Our target is the FKBP-type domain of C27F1.06c, a probable peptidyl-prolyl cis-trans isomerase from Schizosaccharomyces pombe: KKRVSMRYIGRLTNGKVFDKNITGKPFTFNLGLEEVIKGWDVGIVGMQVGGERTIHIPAAMAYGSKRLPGIPANSDLVFDVKLLAVN

Our starting binder is a nanobody, numbered sequentially rather than by an antibody scheme: EVQLLESGGGEVQPGGSLRLSCAASGFTLSDYYVSWYRQAPGKQREWVSEIDQDGDTEYAESVKGRFTISRDNAKNTLYLQMSSLRAEDTAVYYCAKASGFALVTPKIHWGQGTLVTVKP

Computed backbone of the complex, before any changes:
């Protein structure tokens, strides 16, 4: 099984939210295939359906030195995630 | 659908001022980080400024003290007030919003841009 559907809230280490998926269409992707940042592929391994985690992702496993809207260069990220389904 | 439309560009003399606007539709500006970027001819697009959901602002070092980002929530419009303009500020200015920050490559929504030319 590889395909998962998730909810998440993403924050910078100062607590500011940069993105969320808490309503509407769940975030669905193929786990372990580098569709998501490395910190996600590693950090959600072993979750059970209905489970929740807080994952702390160093910049090197996120976007590294890239600056993106809402994410300064070299940002560590914190995600609260919930696993809704595995298909 | 998310749309961003910049306006307010034009020609100015060195030391002059301009106010750029970015009208947003398809989302509520105050719910997201929203940013200004610029791209000078022959150069890569570079970050200029951003404002977060709480109204906190950040600026690139090259524009600190000269540019001010703000928004009008009632009009769903982002602004960039530029003053003390220099020749190196000549660029197409874009507003931007990103989403999908779990993805290796987040989706970035760009406007069409508005040209600012500072005469030599």
């Amino acid at each position: 099984k590889k395909r998962v559907s998730m909810r998440y809230i993403g924050r910078l280490t100062n607590g500011k939210v940069f993105d969320k998926n808490i309503t509407g269409k769940p975030f669905t992707f193929n786990l372990g295939l580098e569709e998501v940042i490395k910190g996600w592929d590693v950090g959600i391994v072993g979750m059970q359906v209905g489970g929740e985690r807080t994952i702390h992702i160093p910049a090197a496993m996120a976007y590294g030195s890239k600056r993106l809207p809402g994410i300064p260069a070299n940002s560590d990220l914190v995600f609260d995630v919930k696993l809704l389904a595995v298909n | 659908e998310v749309q961003l439309l910049e306006s307010g560009g034009g020609e100015v003399q060195p030391g002059g001022s301009l106010r750029l606007s970015c009208a947003a539709s398809g989302f509520t500006l105050s719910d997201y980080y929203v940013s200004w970027y610029r791209q000078a001819p022959g150069k890569q697009r570079e970050w200029v400024s951003e404002i977060d959901q709480d109204g906190d602002t950040e600026y690139a070092e090259s524009v600190k003290g000269r540019f001010t980002i703000s928004r009008d929530n009632a009009k769903n419009t982002l602004y960039l007030q530029m003053s003390s303009l220099r020749a190196e500020d000549t660029a197409v200015y874009y507003c931007a919003k990103a989403s999908g920050f779990a993805l290796v490559t987040p989706k970035i929504h760009w406007g069409q841009g508005t040209l600012v030319t500072v005469k030599p």

The site is a pocket lined by the target's Y8, F27, V36, I37, W40, Y63 and F79. Beside it lie a stretch from K16 to K20 and a loop from R67 to I71. The nanobody puts CDR3 into the pocket, while CDR1, CDR2 and some framework residues meet the surroundings.

All the structures and binding outcomes you will meet here come from computation, and none has been measured. We compare each candidate with the baseline, meaning the best design so far, and every swap is in the binder.

We begin with Y33F, which leaves the modelled interaction about as strong as before. This CDR1 tyrosine rests against the target's V17, F18 and G70. Phenylalanine keeps those contacts and adds K16, so the hydroxyl seems dispensable, but the swap is not adopted.

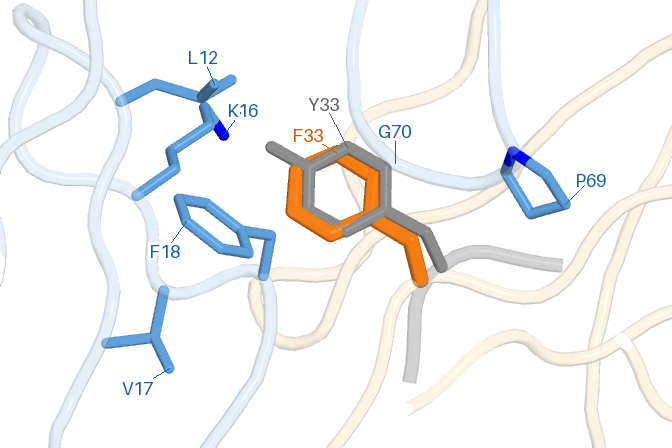
Y33F, with the old side chain gray, the new one orange, and target residues including K16, V17, F18 and G70 blue. Only one of the repeated predictions is pictured each time, with dashes for its possible hydrogen bonds; the text goes by what most predictions agree on, which may be fewer bonds.

Next comes A98V+F101L+L103S, and it is predicted to destabilize the complex. In the baseline, binder A98 touches target P69, F101 nestles among target F18, Y63, L68 and I71, and L103 lies on target F27. The candidate cannot be placed reliably, so we have no new contacts to inspect and cannot single out a swap.

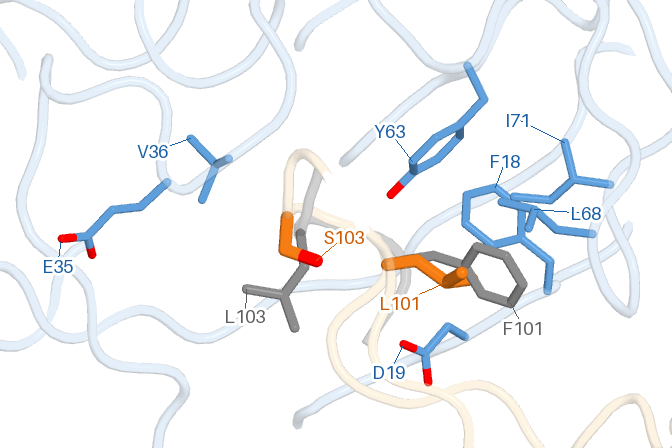
F101L+L103S, with target F18, D19, V36, Y63, L68 and I71.

With E50T+G100M+L103I, the modelled interaction gets much weaker. Binder E50 had a salt bridge to target R67 and a hydrogen bond to the G70 backbone, while the backbones of binder G100 and L103 bonded to target D19 and Y63, respectively. The new arrangement is uncertain. Threonine cannot form that salt bridge, which may be part of the cost.

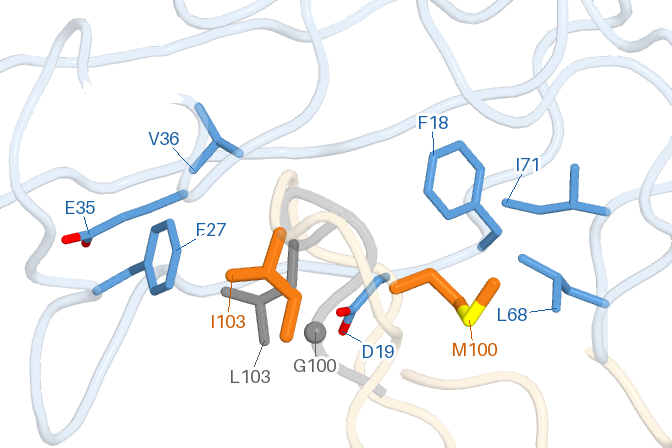
G100M+L103I, with target D19, F27, E35 and V36.

The candidate Y33H+F101I+V104L is predicted to destabilize the complex. It alters both aromatic residues lying against target F18, along with the valine that touches target V36 and pairs with the E35 backbone. No dependable binding geometry emerges, so poorer hydrophobic packing is only a guess.

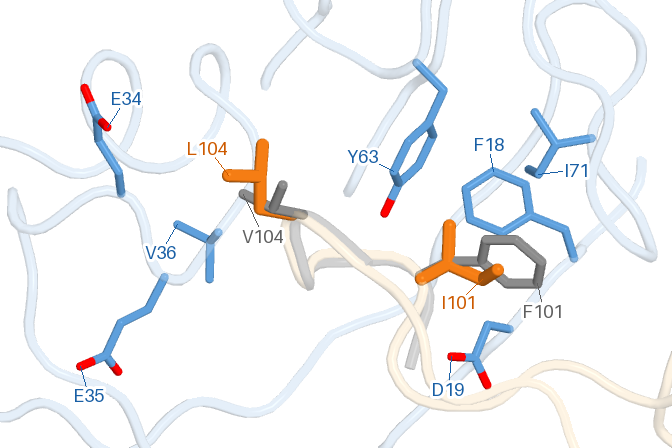
F101I+V104L, with target F18, E35, V36, Y63 and I71.

What about S99K alone? The predicted stability hardly moves. Serine only grazes the target's D19, and lysine does the same. An opposite charge nearby does not guarantee a salt bridge, and the starting design remains our baseline.

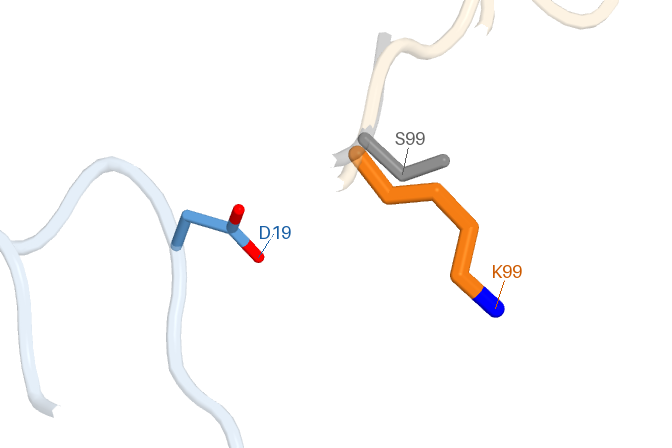
S99K, with target D19.

Now take F101L+T105N: the modelled interaction gets stronger, and both swaps enter the baseline. Leucine keeps the contacts with target F18, D19, L68 and I71 but gives up Y63. Meanwhile, binder A102 gains a backbone hydrogen bond to that tyrosine and reaches target F79, and binder V104 settles against target E35. Perhaps the smaller side chain lets CDR3 seat differently. Position 105 has no lasting contact before or after, but we cannot exclude a contribution from it.

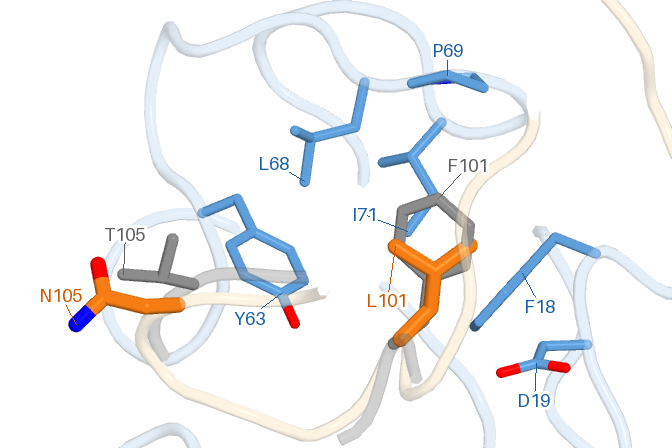
F101L+T105N, with target F18, D19, Y63, L68 and I71.

From there, Q53P+L101R+L103S is predicted to destabilize the complex severely. Binder Q53 had been hydrogen bonding to the target's V17 backbone, and the leucines covered target F18, I71 and F27. We have no trustworthy structure for this candidate, but proline cannot donate that bond, and charged or polar side chains plausibly suit those greasy surfaces poorly.

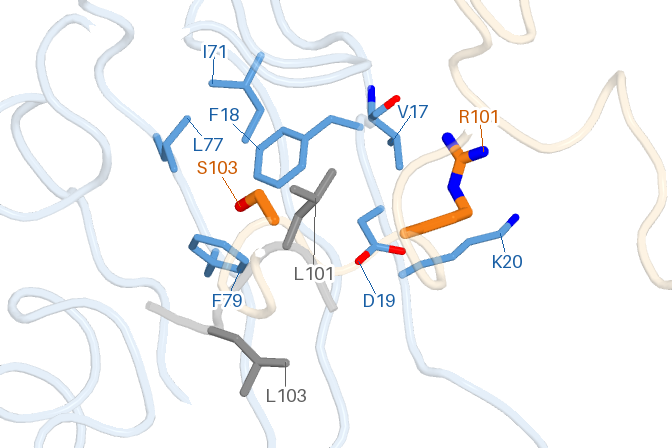
L101R+L103S, laid onto the earlier design's pose, with target F18, D19, I71 and F79.

Moving to CDR2, D52Y+Q53F makes no appreciable difference to the modelled interaction. Tyrosine exchanges a salt bridge with target K16 for packing against L12 and K16. Phenylalanine exchanges the hydrogen bond to target V17 for packing along V17 to K20, and binder Y33 picks up target P69. The gains and losses apparently cancel, so the baseline stays.

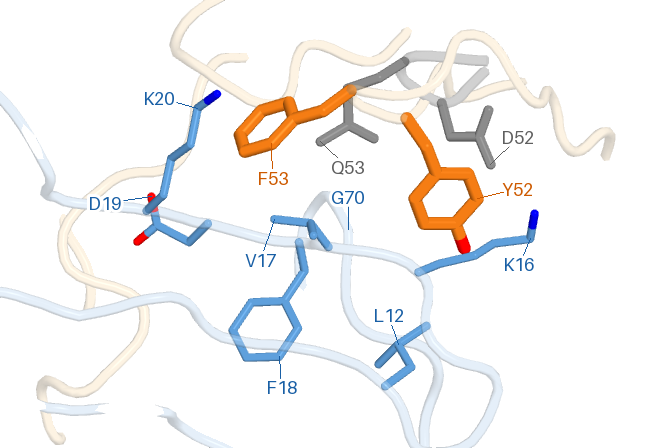
D52Y+Q53F, with target L12, K16, V17, F18, D19 and K20.

The single swap A102W is predicted to destabilize the complex. Alanine already sits against the target's F27, W40 and F79, with backbone hydrogen bonds to I37 and Y63. Tryptophan keeps all of this, adds packing with target Y8 and V36, and hydrogen bonds to Y8. Those contacts do not explain the loss, although such a large ring may crowd the pocket.

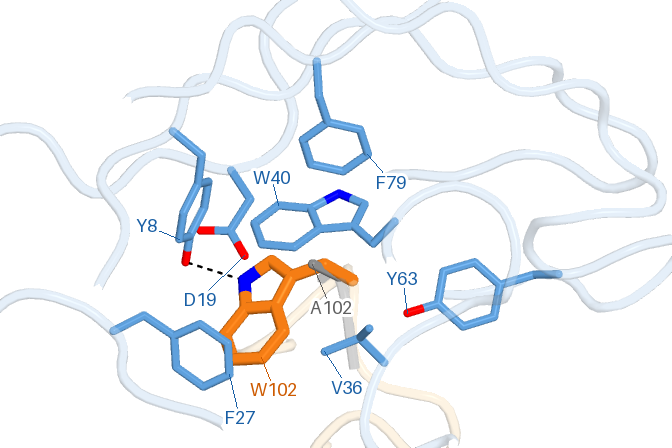
A102W, with target Y8, F27, V36, W40, Y63 and F79.

When we try D56S+G100A, the modelled interaction gets far weaker. Serine removes a charge that paired with target K16, and alanine adds a methyl group where the binder's backbone bonded to target D19. Either could matter, and the candidate's placement is too uncertain to tell us more.

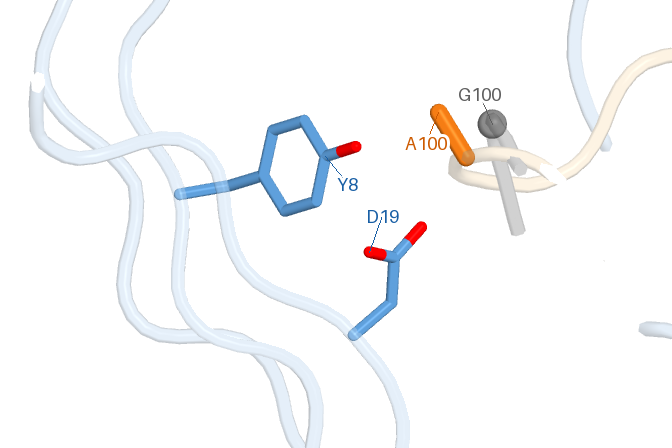
G100A, with target Y8 and D19.

Here is Y33F on the current baseline, and it is predicted to stabilize the complex greatly, so we carry it forward. As before, the ring retains target V17, F18 and G70 and adds K16. This time binder D52 also gains packing against that lysine. These small changes hardly account for the size of the effect. But notice that the same swap was neutral before F101L+T105N arrived: its value depends on the rest of the binder.

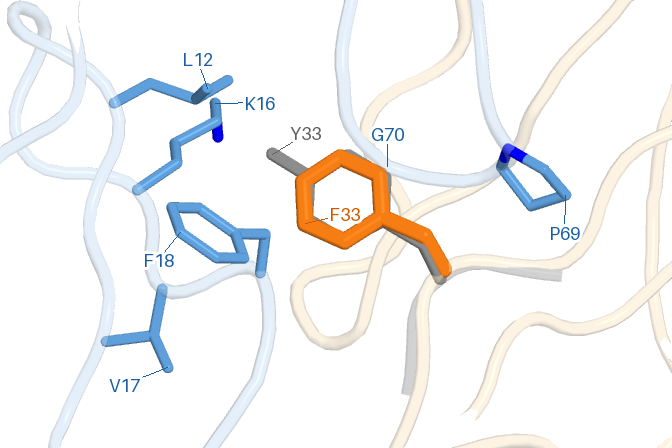
Y33F, with target L12, K16, V17, F18, P69 and G70.

G100V, by itself, makes the modelled interaction much weaker. In this baseline, glycine only brushes the target's Y8, D19 and Y63. Valine makes a backbone hydrogen bond to D19 and touches target F27, while binder E50 gains contact with target P69. These look like gains, so the contacts leave the result unexplained.

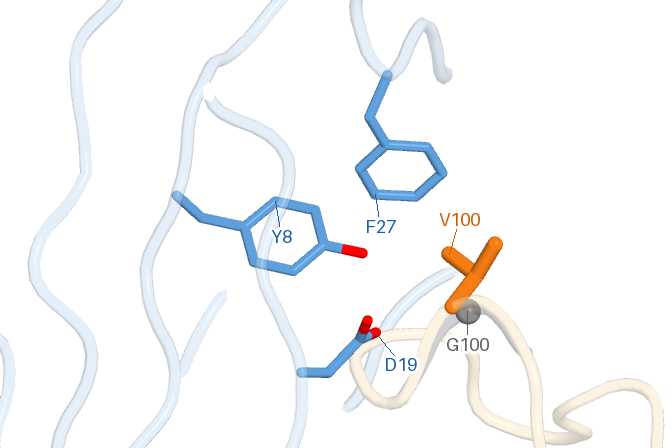
G100V, with target Y8, D19 and F27.

Our next candidate, D54F+L101Q+I108V, is predicted to destabilize the complex sharply. Position 54 loses its salt bridge to target K16 and finds no steady replacement. Positions 101 and 108 both let go of target L68, and binder Y37 loses target P69. Glutamine does gain hydrogen bonds, to the target's P69 backbone and, through its own backbone, to Y63, but these seem not to repay the lost charge pairing and packing.

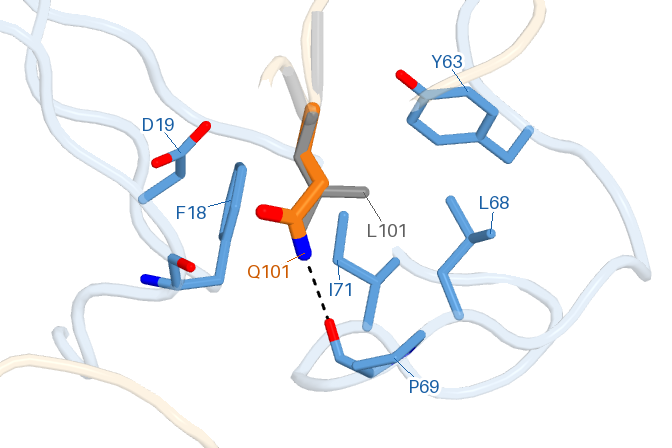
L101Q, with target F18, D19, Y63, L68, P69 and I71.

For E58D+G100N+V104P, we see a much weaker modelled interaction. Positions 58 and 100 make only glancing contact before and after. Proline still lies against target E35 and V36, but it has no amide hydrogen, and the bond to the E35 backbone disappears. Binder Y37 also loses target P69, and binder A102 loses target F79. The proline is a reasonable suspect, though it is never tested alone.

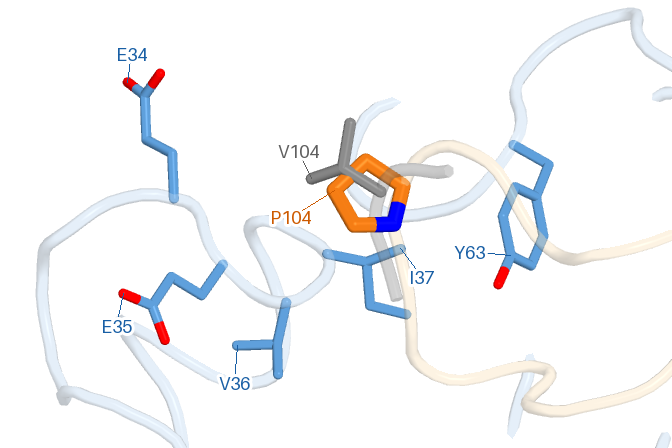
V104P, with target E34, E35, V36, I37 and Y63.

Consider S99K+G100V+K107E. It is predicted to stabilize the complex, and it becomes the baseline. Valine rests on target F27, lysine merely skims target Y8 and D19, and position 107 still has no steady partner on the target. Binder Y37 gains a hydrogen bond to the target's R67 backbone, while binder A98 leaves target P69. Remember that S99K was neutral in the starting design and G100V alone was very costly. The swaps appear to depend on one another, perhaps through the shape of the loop.

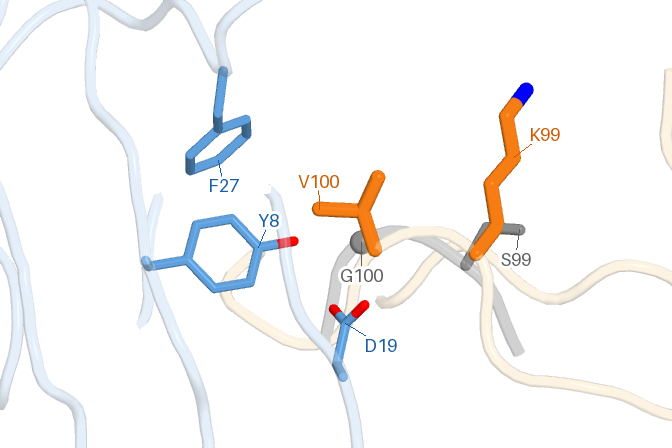
S99K+G100V, with target Y8, D19 and F27.

With D54E+L101V+L103V, the modelled interaction weakens greatly. Glutamate keeps the charge but loses the salt bridge to target K16. At 101, the backbone hydrogen bond moves from target D19 to Y63, while position 103 keeps its contacts. Between them, binder A102 loses target F27 and F79, and farther away binder Y37 loses its bond to target R67. Even conservative swaps, it seems, can together unseat the loop.

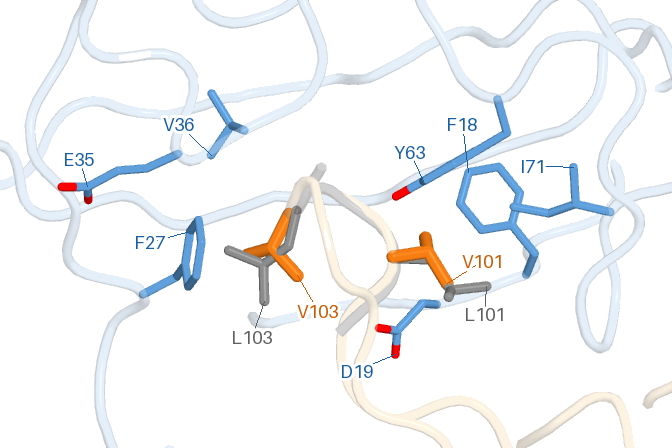
L101V+L103V, with target F18, D19, F27, Y63 and I71.

Then V100H+A102M is predicted to destabilize the complex by a wide margin. Histidine keeps target F27 and adds a backbone bond to D19, and methionine extends alanine's contacts to target Y8 and V36. Elsewhere, binder A98 regains target P69, but binder Y37 loses its bond to target R67 and binder P106 parts from target L68. Added bulk in the pocket may disturb the rim, although we cannot separate the two swaps.

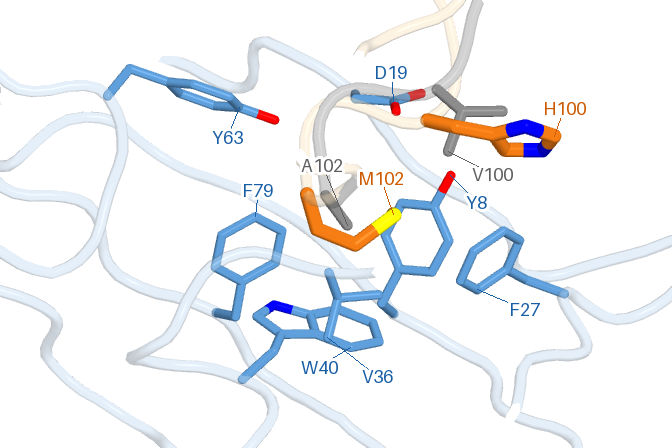
V100H+A102M, with target Y8, D19, F27, V36, W40 and F79.

The best design overall therefore carries Y33F+S99K+G100V+F101L+T105N+K107E. Its modelled interaction is far stronger than that of the starting design, and its interface is predicted with confidence. Here is its sequence: EVQLLESGGGEVQPGGSLRLSCAASGFTLSDYFVSWYRQAPGKQREWVSEIDQDGDTEYAESVKGRFTISRDNAKNTLYLQMSSLRAEDTAVYYCAKAKVLALVNPEIHWGQGTLVTVKP

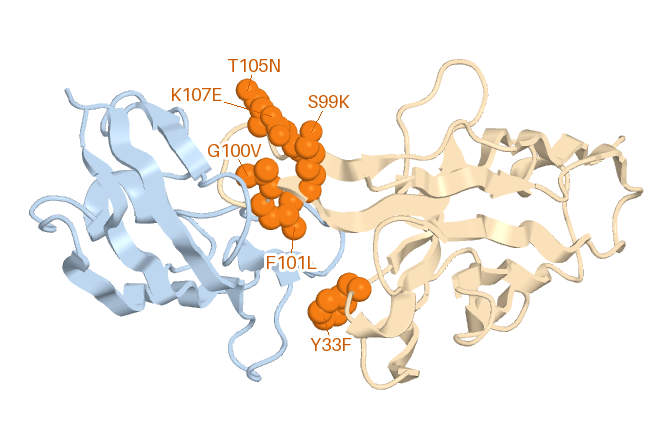
The whole final complex, with the target pale blue, the binder pale orange, and side chains that differ from the start as orange spheres.

So what does this target want? In the pocket, the predictions favor a hydrophobic CDR3 tip of modest bulk, with its backbone free to hydrogen bond. That means leucine at 101 against target F18 and I71, alanine at 102 against target F27, W40 and F79, leucine at 103 on target F27, and valine at 104 on target V36. This stretch of backbone bonds to the target's D19, I37, Y63 and E35. Valine at 100 is favored only in the company of S99K+K107E.

Around the rim, they favor phenylalanine at binder position 33, once F101L+T105N is present, and acidic side chains facing the target's positive charges: binder D52, D54 and D56 around K16, and binder E50 and E58 at R67. The binder's Y37, W47, P106 and I108 support the target loop from R67 to P69.

They argue against enlarging binder A102 and, on the less direct evidence of combined swaps, against polar residues at 101 or 103, proline at 104, and giving up salt bridges without compensating packing. Extra contacts alone do not assure a stronger predicted interaction, so judge each swap in the sequence that will carry it.